The target is a PEBP-like protein from Sordariomycetes: MWFTSVLSWALLGGLVAGQTPARFTPSVSKHLNVVYGNKAVNPPGTSFTKAETAQIPTFGLNETLTGTYLFIMIDLDVKLGAGARQPLLHAMIRDVKATGKTHASGFNILSSTQTGPASYFGPSPPVERPPYPHSYVFLLYEQPADFTVPASQRQTVSSRFNFNMAAFAQAAGLTVPLAGNYLNVTGV

The starting design was a 63-residue minibinder: MKFEDFNKGYKDYIEEIGENKDFFLKEIKEYIKENGVEEVEDLDLDDEEDVDKLIELQFKDGI

Predicted starting complex, target first:
């Protein structure tokens, strides 16, 4: 069915363009608006600098939201020892809610008064030879009632290292992500 | 992120990988040296203070 072609994708309500890298699970087709200063992450995969991403972005969705959400950011490409690229948790911000404010570009802004359970730190990839862009994935989830970091996940959320989104979602009772995006940063 | 938080997370991780930590630290040392952080070459990975320095150099180089 998928092989019936790129043309079939385009005709079937457009290609459902993933908002996260194809190699990343979970997939998500809903665009999360993510803006650093005056620069939006659009299209997904836009290149940014370390300086541009130093502080938590403004983010949100086009529709009105009334729930409580979880904002997650992951570097997919950290190299730690084994030679394989591994995910590193850059942010997990709980109790995200609609602010009632609209961004100048038209989306409803979400935010939280919480900084955790994993506070934001910006992309800071090392210089690599040859250069290797790191992909930074953003995900928004509906936050479960009584959300806490599951006991089985506390070590990886605290250390940030080798953060497995699928394992976390299963342990925490998360459903599918509501929206996602990603950007690239190359160490210079 | 403050270095103290990074360092604690890093040390918790290398304890989790257990017997593989010496090999892992050697691979990290070589990797960041190959990426241009040459002062890492002077570190003795059997010395705890030098392991702390390796972690600090990695933090400053980026992650």
């Amino acid at each position: 069915m998928w092989f019936t072609s790129v043309l079939s994708w385009a005709l079937l309500g457009g290609l459902v363009a993933g908002q996260t890298p194809a190699r990343f699970t979970p997939s998500v087709s809903k665009h999360l608006n993510v803006v650093y200063g005056n620069k939006a992450v659009n299209p997904p995969g836009t290149s940014f600098t370390k300086a541009e991403t130093a502080q938590i972005p403004t983010f949100g969705l086009n529709e009105t939201l009334t729930g409580t959400y979880l904002f997650i950011m992951i570097d997919l490409d950290v190299k730690l020892g084994a030679g394989a690229r591994q995910p590193l948790l850059h942010a997990m911000i709980r109790d995200v809610k609609a602010t009632g404010k609209t961004h100048a570009s038209g989306f409803n802004i979400l935010s939280s008064t919480q900084t955790g359970p994993a506070s934001y730190f910006g992309p800071s990839p090392p210089v690599e030879r040859p250069p290797y862009p790191h992909s930074y994935v953003f995900l928004l989830y509906e936050q479960p009632a009584d959300f806490t970091v599951p006991a089985s996940q506390r070590q990886t959320v605290s250390s940030r290292f080798n953060f497995n989104m699928a394992a976390f979602a299963q342990a925490a009772g998360l459903t599918v992500p509501l929206a996602g995006n990603y950007l690239n940063v190359t160490g210079v | 992120m403050k270095f103290e938080d990074f360092n604690k997370g890093y040390k918790d991780y290398i304890e989790e990988i257990g017997e593989n930590k010496d090999f892992f630290l050697k691979e990290i040392k070589e990797y960041i040296k190959e990426n241009g952080v040459e002062e890492v070459e002077d570190l003795d990975l059997d010395d705890e203070e030098d392991v702390d320095k390796l972690i600090e150099l990695q933090f400053k180089d980026g992650i």

The site consisted mostly of target loops: one around Lys79, Leu80 and Gly81, a proline-rich stretch from Phe121 to Arg129, and a segment bearing Arg160 and Phe161. The binder set aromatic residues from its first helix against target Phe161, laid its second helix along the Leu80 loop, and reached the proline-rich stretch with both chain ends.

All structures and outcomes here were computed with a structural model, so they are plausible predictions that no measurement has confirmed. Every swap was made in the binder and judged against the reference, meaning the best design up to that point.

## Trial 1: Ile28→Leu

Ile28, in the second helix, rested against target Leu80. Swapping it for leucine left predicted affinity about the same, and the starting design remained the reference. Leu28 only grazed target Gly81, which suggests that isoleucine's particular branching mattered little.

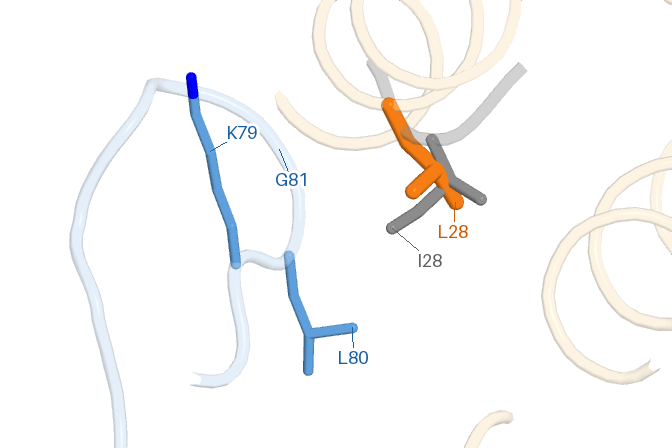
Ile28→Leu near target Lys79, Leu80 and Gly81, with the old side chain gray, the new one orange and target residues blue. Only one of the repeated predictions is pictured each time, with dashes for its possible hydrogen bonds; the text counts only contacts that most of the models share.

## Trial 2: Gly9→Ser

Gly9, in the first helix, lay just within reach of target Ser159 and Phe161. The serine variant was a poorer predicted binder. It could not be placed reliably on the target, so its contacts are unknown, but there may be little room for a side chain here.

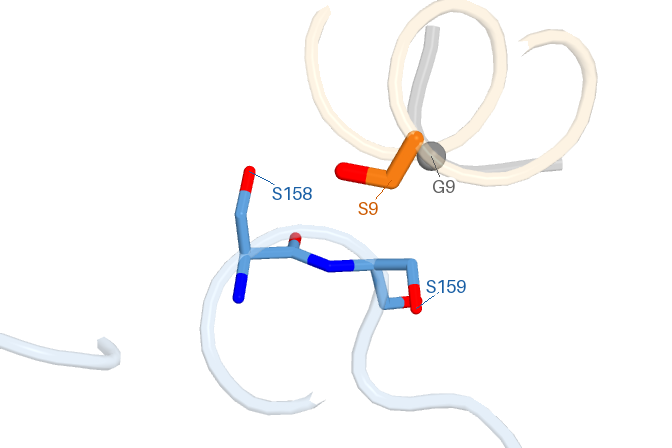
Gly9→Ser, overlaid on the reference pose, beside target Ser158 and Ser159.

## Trial 3: Phe23→Glu and Ile28→Leu

In the second helix, Phe23 had no consistent contact with the target, while Ile28 touched target Leu80. Together the swaps were expected to enhance affinity, and both were carried forward in a new reference.

Glu23 also lacked a steady partner, and Leu28 brushed target Gly81. Since Leu28 alone had been neutral, the gain points to Glu23, by itself or in combination. The contacts do not explain it, though glutamate may suit an exposed helix surface better than phenylalanine.

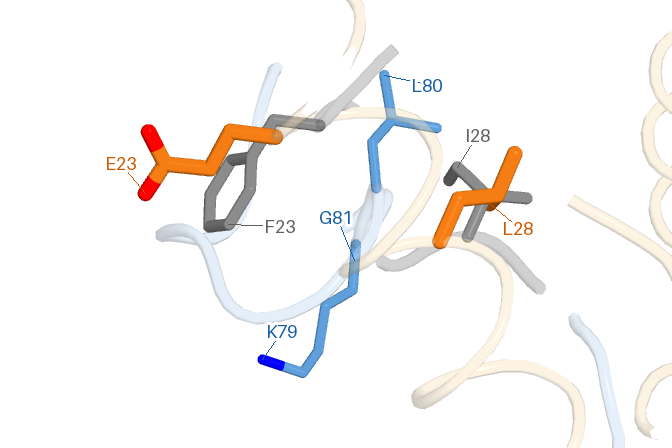
Phe23→Glu and Ile28→Leu, with target Lys79, Leu80 and Gly81.

## Trial 4: Gly62→His

Gly62, in the binder's tail, skimmed target Ser124, Pro125 and Pro126. Histidine brought a predicted loss and was not kept. No dependable pose emerged; perhaps the tail needs a small, flexible residue to settle against this stiff stretch.

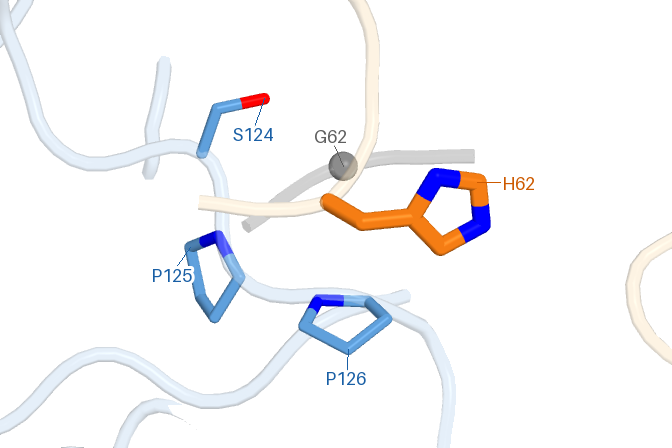
Gly62→His beside target Ser124, Pro125 and Pro126.

## Trial 5: Asp61→Tyr

Asp61, in the fourth helix, leaned on target Pro126. Tyrosine was expected to reduce affinity sharply, and the reference stood. The variant's placement was uncertain, so crowding by the ring and loss of the negative charge are only possible explanations.

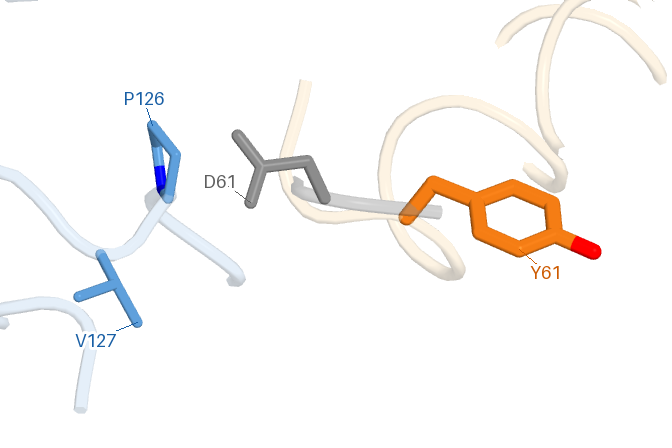
Asp61→Tyr near target Pro126 and Val127.

## Trial 6: Glu27→His and Ile63→Ser

Glu27 touched target Ala82. Ile63, the binder's last residue, nestled against target Leu88 and Phe121 and shared a backbone hydrogen bond with Ser124. The double swap made a poorer predicted binder, with no trustworthy pose. Serine would offer much less nonpolar surface than isoleucine, but either swap could have been responsible.

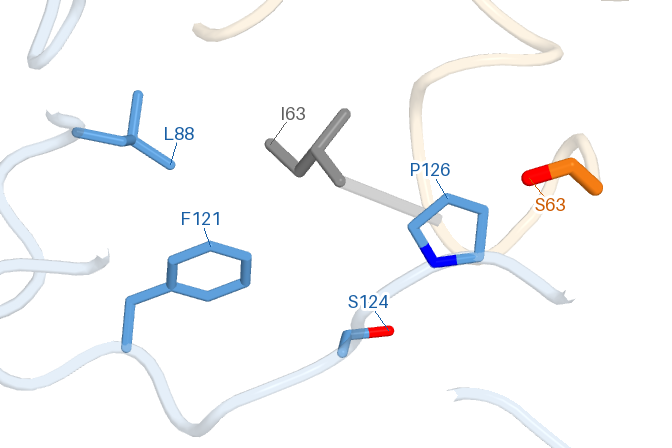
Ile63→Ser, overlaid on the reference pose, among target Leu88, Phe121, Ser124 and Pro126.

## Trial 7: Gly9→Trp and Ile63→Ser

Gly9 sat close to target Ser159 and Phe161, while Ile63 met target Leu88, Phe121 and Ser124. The predicted loss was large, and the bound arrangement was unresolved. A bulky tryptophan would be hard to accommodate if position 9 is cramped, although its effect cannot be separated from that of Ser63.

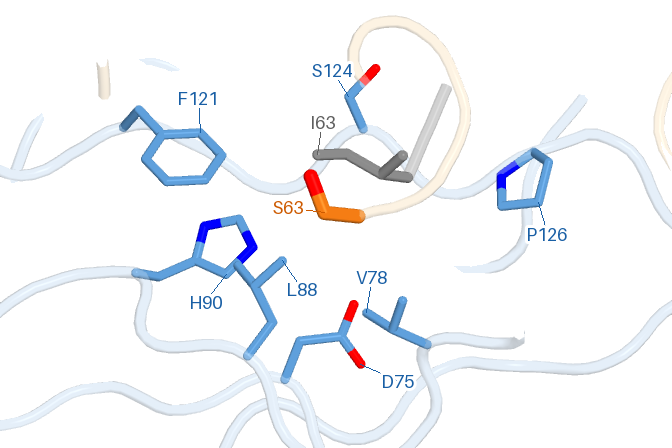
Ile63→Ser with surrounding target residues, including Leu88, His90, Phe121 and Ser124.

## Trial 8: Phe6→Leu and Tyr31→Gln

Phe6 pressed against target Phe161. Tyr31 lay on target Lys79 and Gly81 and hydrogen-bonded to Glu128. Replacing both gave a far poorer predicted binder that could not be positioned with confidence. Two aromatic rings left the interface at once, so neither swap can be singled out.

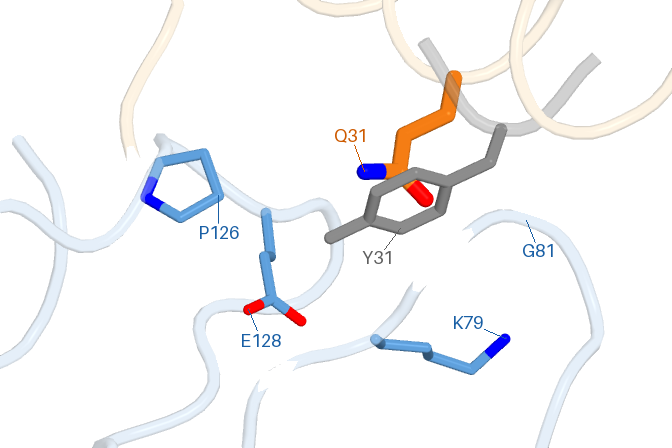
Tyr31→Gln near target Lys79, Gly81, Pro126 and Glu128.

## Trial 9: Tyr13→Phe and Asp61→Tyr

Tyr13, in the first helix, contacted target Leu80 and Phe161 and hydrogen-bonded to Gln86; Asp61 touched target Pro126. The pair was expected to reduce affinity greatly and yielded no reliable pose. Phenylalanine lacks tyrosine's hydrogen-bonding hydroxyl, but Tyr61 alone had already been very costly, so this trial says little about position 13.

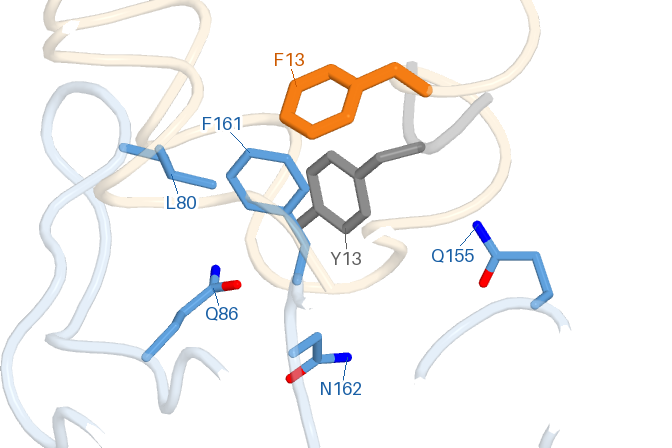
Tyr13→Phe, overlaid on the reference pose, near target Leu80, Gln86 and Phe161.

## Trial 10: Tyr31→Glu

From the second helix, Tyr31 spanned two target loops, touching Lys79 and Gly81 in one and hydrogen-bonding to Glu128 in the other. Glutamate produced a large predicted gain, and this variant became the reference.

Glu31 formed a salt bridge with target Lys79 and a hydrogen bond to the backbone of Gly81. Elsewhere, binder Phe6 picked up target Leu80 and Leu88, and binder Lys8 reached target Gln155, while binder Tyr13 let go of Leu80. A carboxylate can both pair with lysine and accept a backbone hydrogen bond, which probably suited this loop better than a ring did.

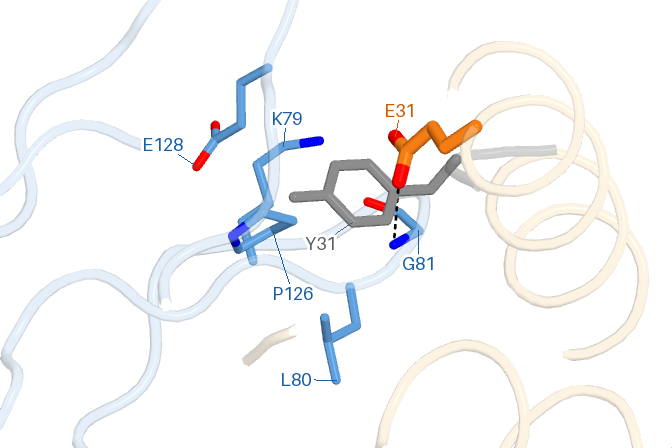
Tyr31→Glu with target Lys79, Leu80, Gly81, Pro126 and Glu128.

## Trial 11: Met1→Val

Met1, at the binder's amino terminus, lay against target Phe121 and Arg160. With valine, predicted affinity was essentially unchanged, so the reference kept methionine. Val1 held both contacts, although binder Ile63 lost touch with target Leu80. A shorter hydrophobic side chain apparently sufficed.

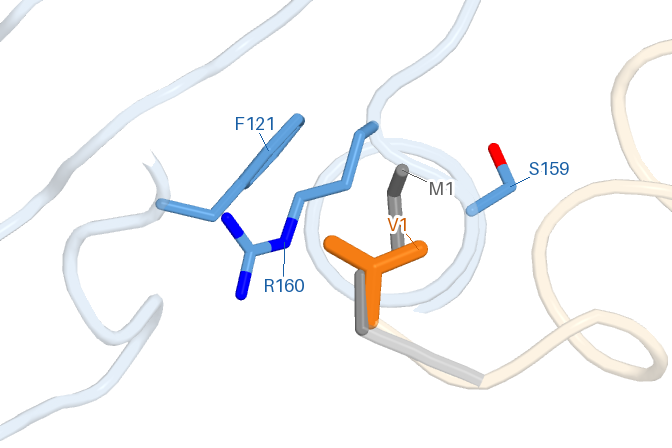
Met1→Val beside target Phe121, Ser159 and Arg160.

## Trial 12: Met1→Ala and Tyr13→Glu

Met1 covered target Phe121 and Arg160, while Tyr13 touched target Gln86 and Phe161 and hydrogen-bonded to the former. The result was a much poorer predicted binder.

Ala1 made no lasting contact. Glu13 met target Leu80, Phe161 and Asn162, hydrogen-bonding to the last. The pose shifted, separating binder Phe6 from target Leu80 and binder Lys8 from target Gln155, and breaking binder Tyr10's hydrogen bond to the Leu80 backbone. Either the shortened first residue or the missing ring could have unseated the helix.

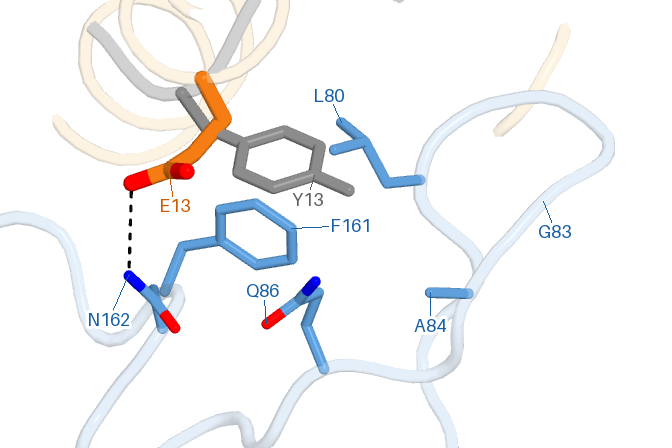
Tyr13→Glu near target Leu80, Gln86, Phe161 and Asn162.

## Trial 13: Phe24→Met and Gly62→Val

Phe24, in the second helix, lay along the target loop from Leu80 to Gly83, and Gly62 grazed target Ser124 and Pro126. These swaps were expected to reduce affinity substantially.

Met24 only skimmed its loop, and Val62 made glancing contacts with target Val78, Leu88 and Ser124 through Pro126. Binder Asp5 gained contact with target Ser158, but binder Phe6 left target Leu80, and binder Tyr10 and Glu31 lost their hydrogen bonds to the loop backbone. A flat ring may support this glycine-rich loop better than methionine, though Val62 may share the blame.

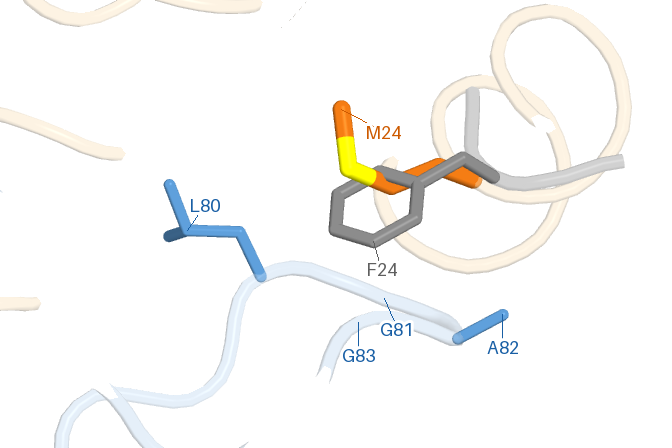
Phe24→Met against target Leu80, Gly81, Ala82 and Gly83.

## Trial 14: Ile63→Ala

In this reference, Ile63 fitted against target Leu80 and Leu88, with its backbone bonded to that of Ser124. Trimming it to alanine caused a large predicted loss.

Ala63 kept the Leu88 and Ser124 contacts, and its backbone hydrogen-bonded to target His90 and Tyr136. As the pose moved, the backbones of binder Lys60 and Gly62 bonded to target Ser124, and binder Asp61 formed a salt bridge with target Lys50. However, binder Phe6 lost target Leu80 and Leu88, and binder Lys8 lost target Gln155. The added polar contacts apparently could not replace the hydrophobic packing.

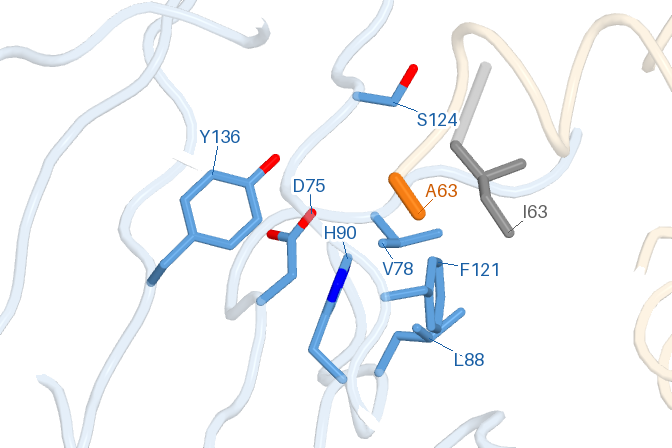
Ile63→Ala among target residues including Leu88, His90, Ser124 and Tyr136.

## Trial 15: Tyr10→Gln and Tyr13→Trp

Both binder tyrosines touched target Phe161. Tyr10 also rested on target Leu80 and hydrogen-bonded to its backbone, while Tyr13 bonded to target Gln86. The variant was a far poorer predicted binder, without a credible pose. Removing one ring and enlarging the other may have spoiled the fit around Phe161, but their separate effects are unknown.

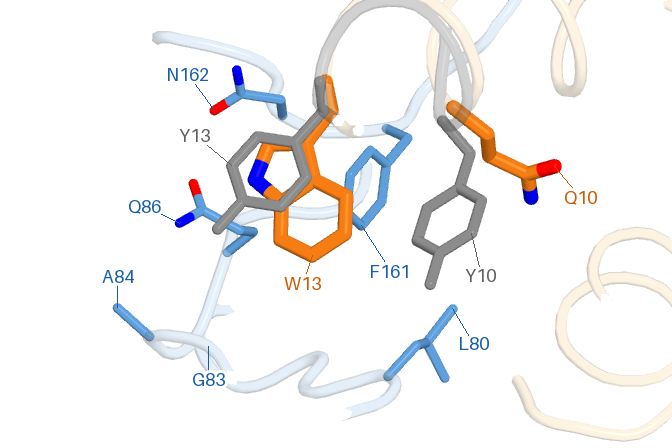
Tyr10→Gln and Tyr13→Trp, overlaid on the reference pose, near target Leu80, Gln86 and Phe161.

## Trial 16: Glu27→Trp

Glu27 touched target Gly81 and Ala82 and hydrogen-bonded to the Ala82 backbone. Tryptophan was expected to reduce affinity steeply.

Trp27 lay on target Leu80 and Gly81 without that bond. Binder Tyr13 regained Leu80 and binder Ile63 reached target Val78 and Phe161, but binder Phe6 parted from target Leu80 and Leu88, as did binder Lys8 from target Gln155. The loop probably prefers a slim hydrogen-bond acceptor here to a bulky ring.

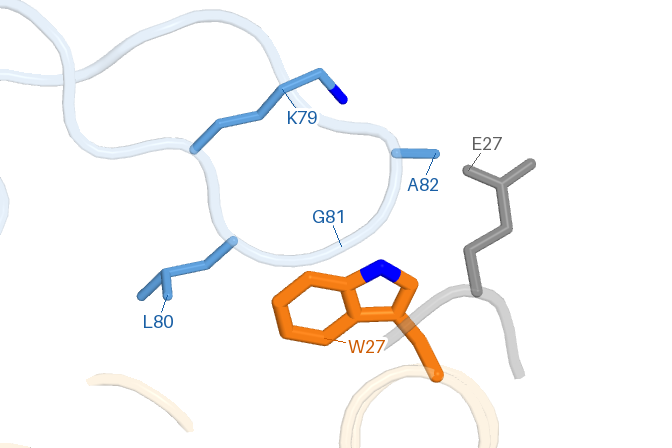
Glu27→Trp beside target Lys79, Leu80, Gly81 and Ala82.

## The best design

The design from trial 10, carrying Phe23→Glu, Ile28→Leu and Tyr31→Glu, ranked highest. It was a far better predicted binder than the start, with a confidently modelled interface.

Its sequence was: MKFEDFNKGYKDYIEEIGENKDEFLKELKEEIKENGVEEVEDLDLDDEEDVDKLIELQFKDGI

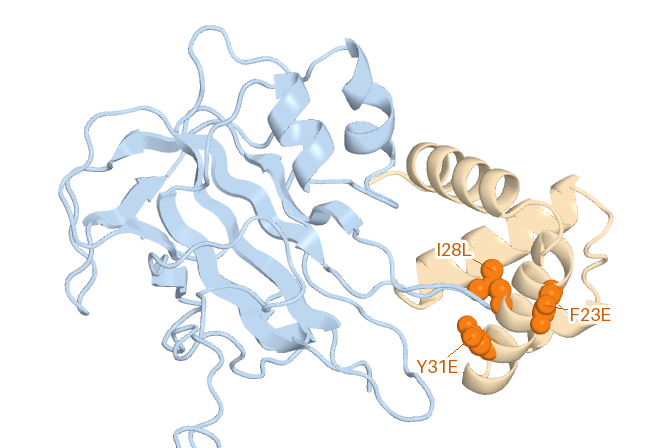
The whole final complex, with the target pale blue, the binder pale orange and side chains that differ from the start as orange spheres.

## What this target wants

The predictions favor a binder that meets the target's Lys79 to Gly83 loop with both acidic and nonpolar side chains. The clearest evidence was for glutamate at binder position 31, pairing with target Lys79 and the Gly81 backbone, and at 27, bonding to the Ala82 backbone. A sizeable hydrophobic residue at 63 was favored against target Leu80 and Leu88.

They also favor keeping binder Phe6, Tyr10 and Tyr13 around target Phe161, and binder Phe24 along the loop, although these were only changed in double swaps. Binder position 1 accepted methionine or valine, 28 accepted isoleucine or leucine, and 23, off the interface, appeared to prefer glutamate.

The predictions argue against enlarging binder Gly9 or Gly62, placing bulky rings at 27 or 61, or shrinking Ile63. Extra contacts did not rescue variants in which binder Phe6 had slipped off target Leu80, so a swap is best judged by its effect on the whole interface.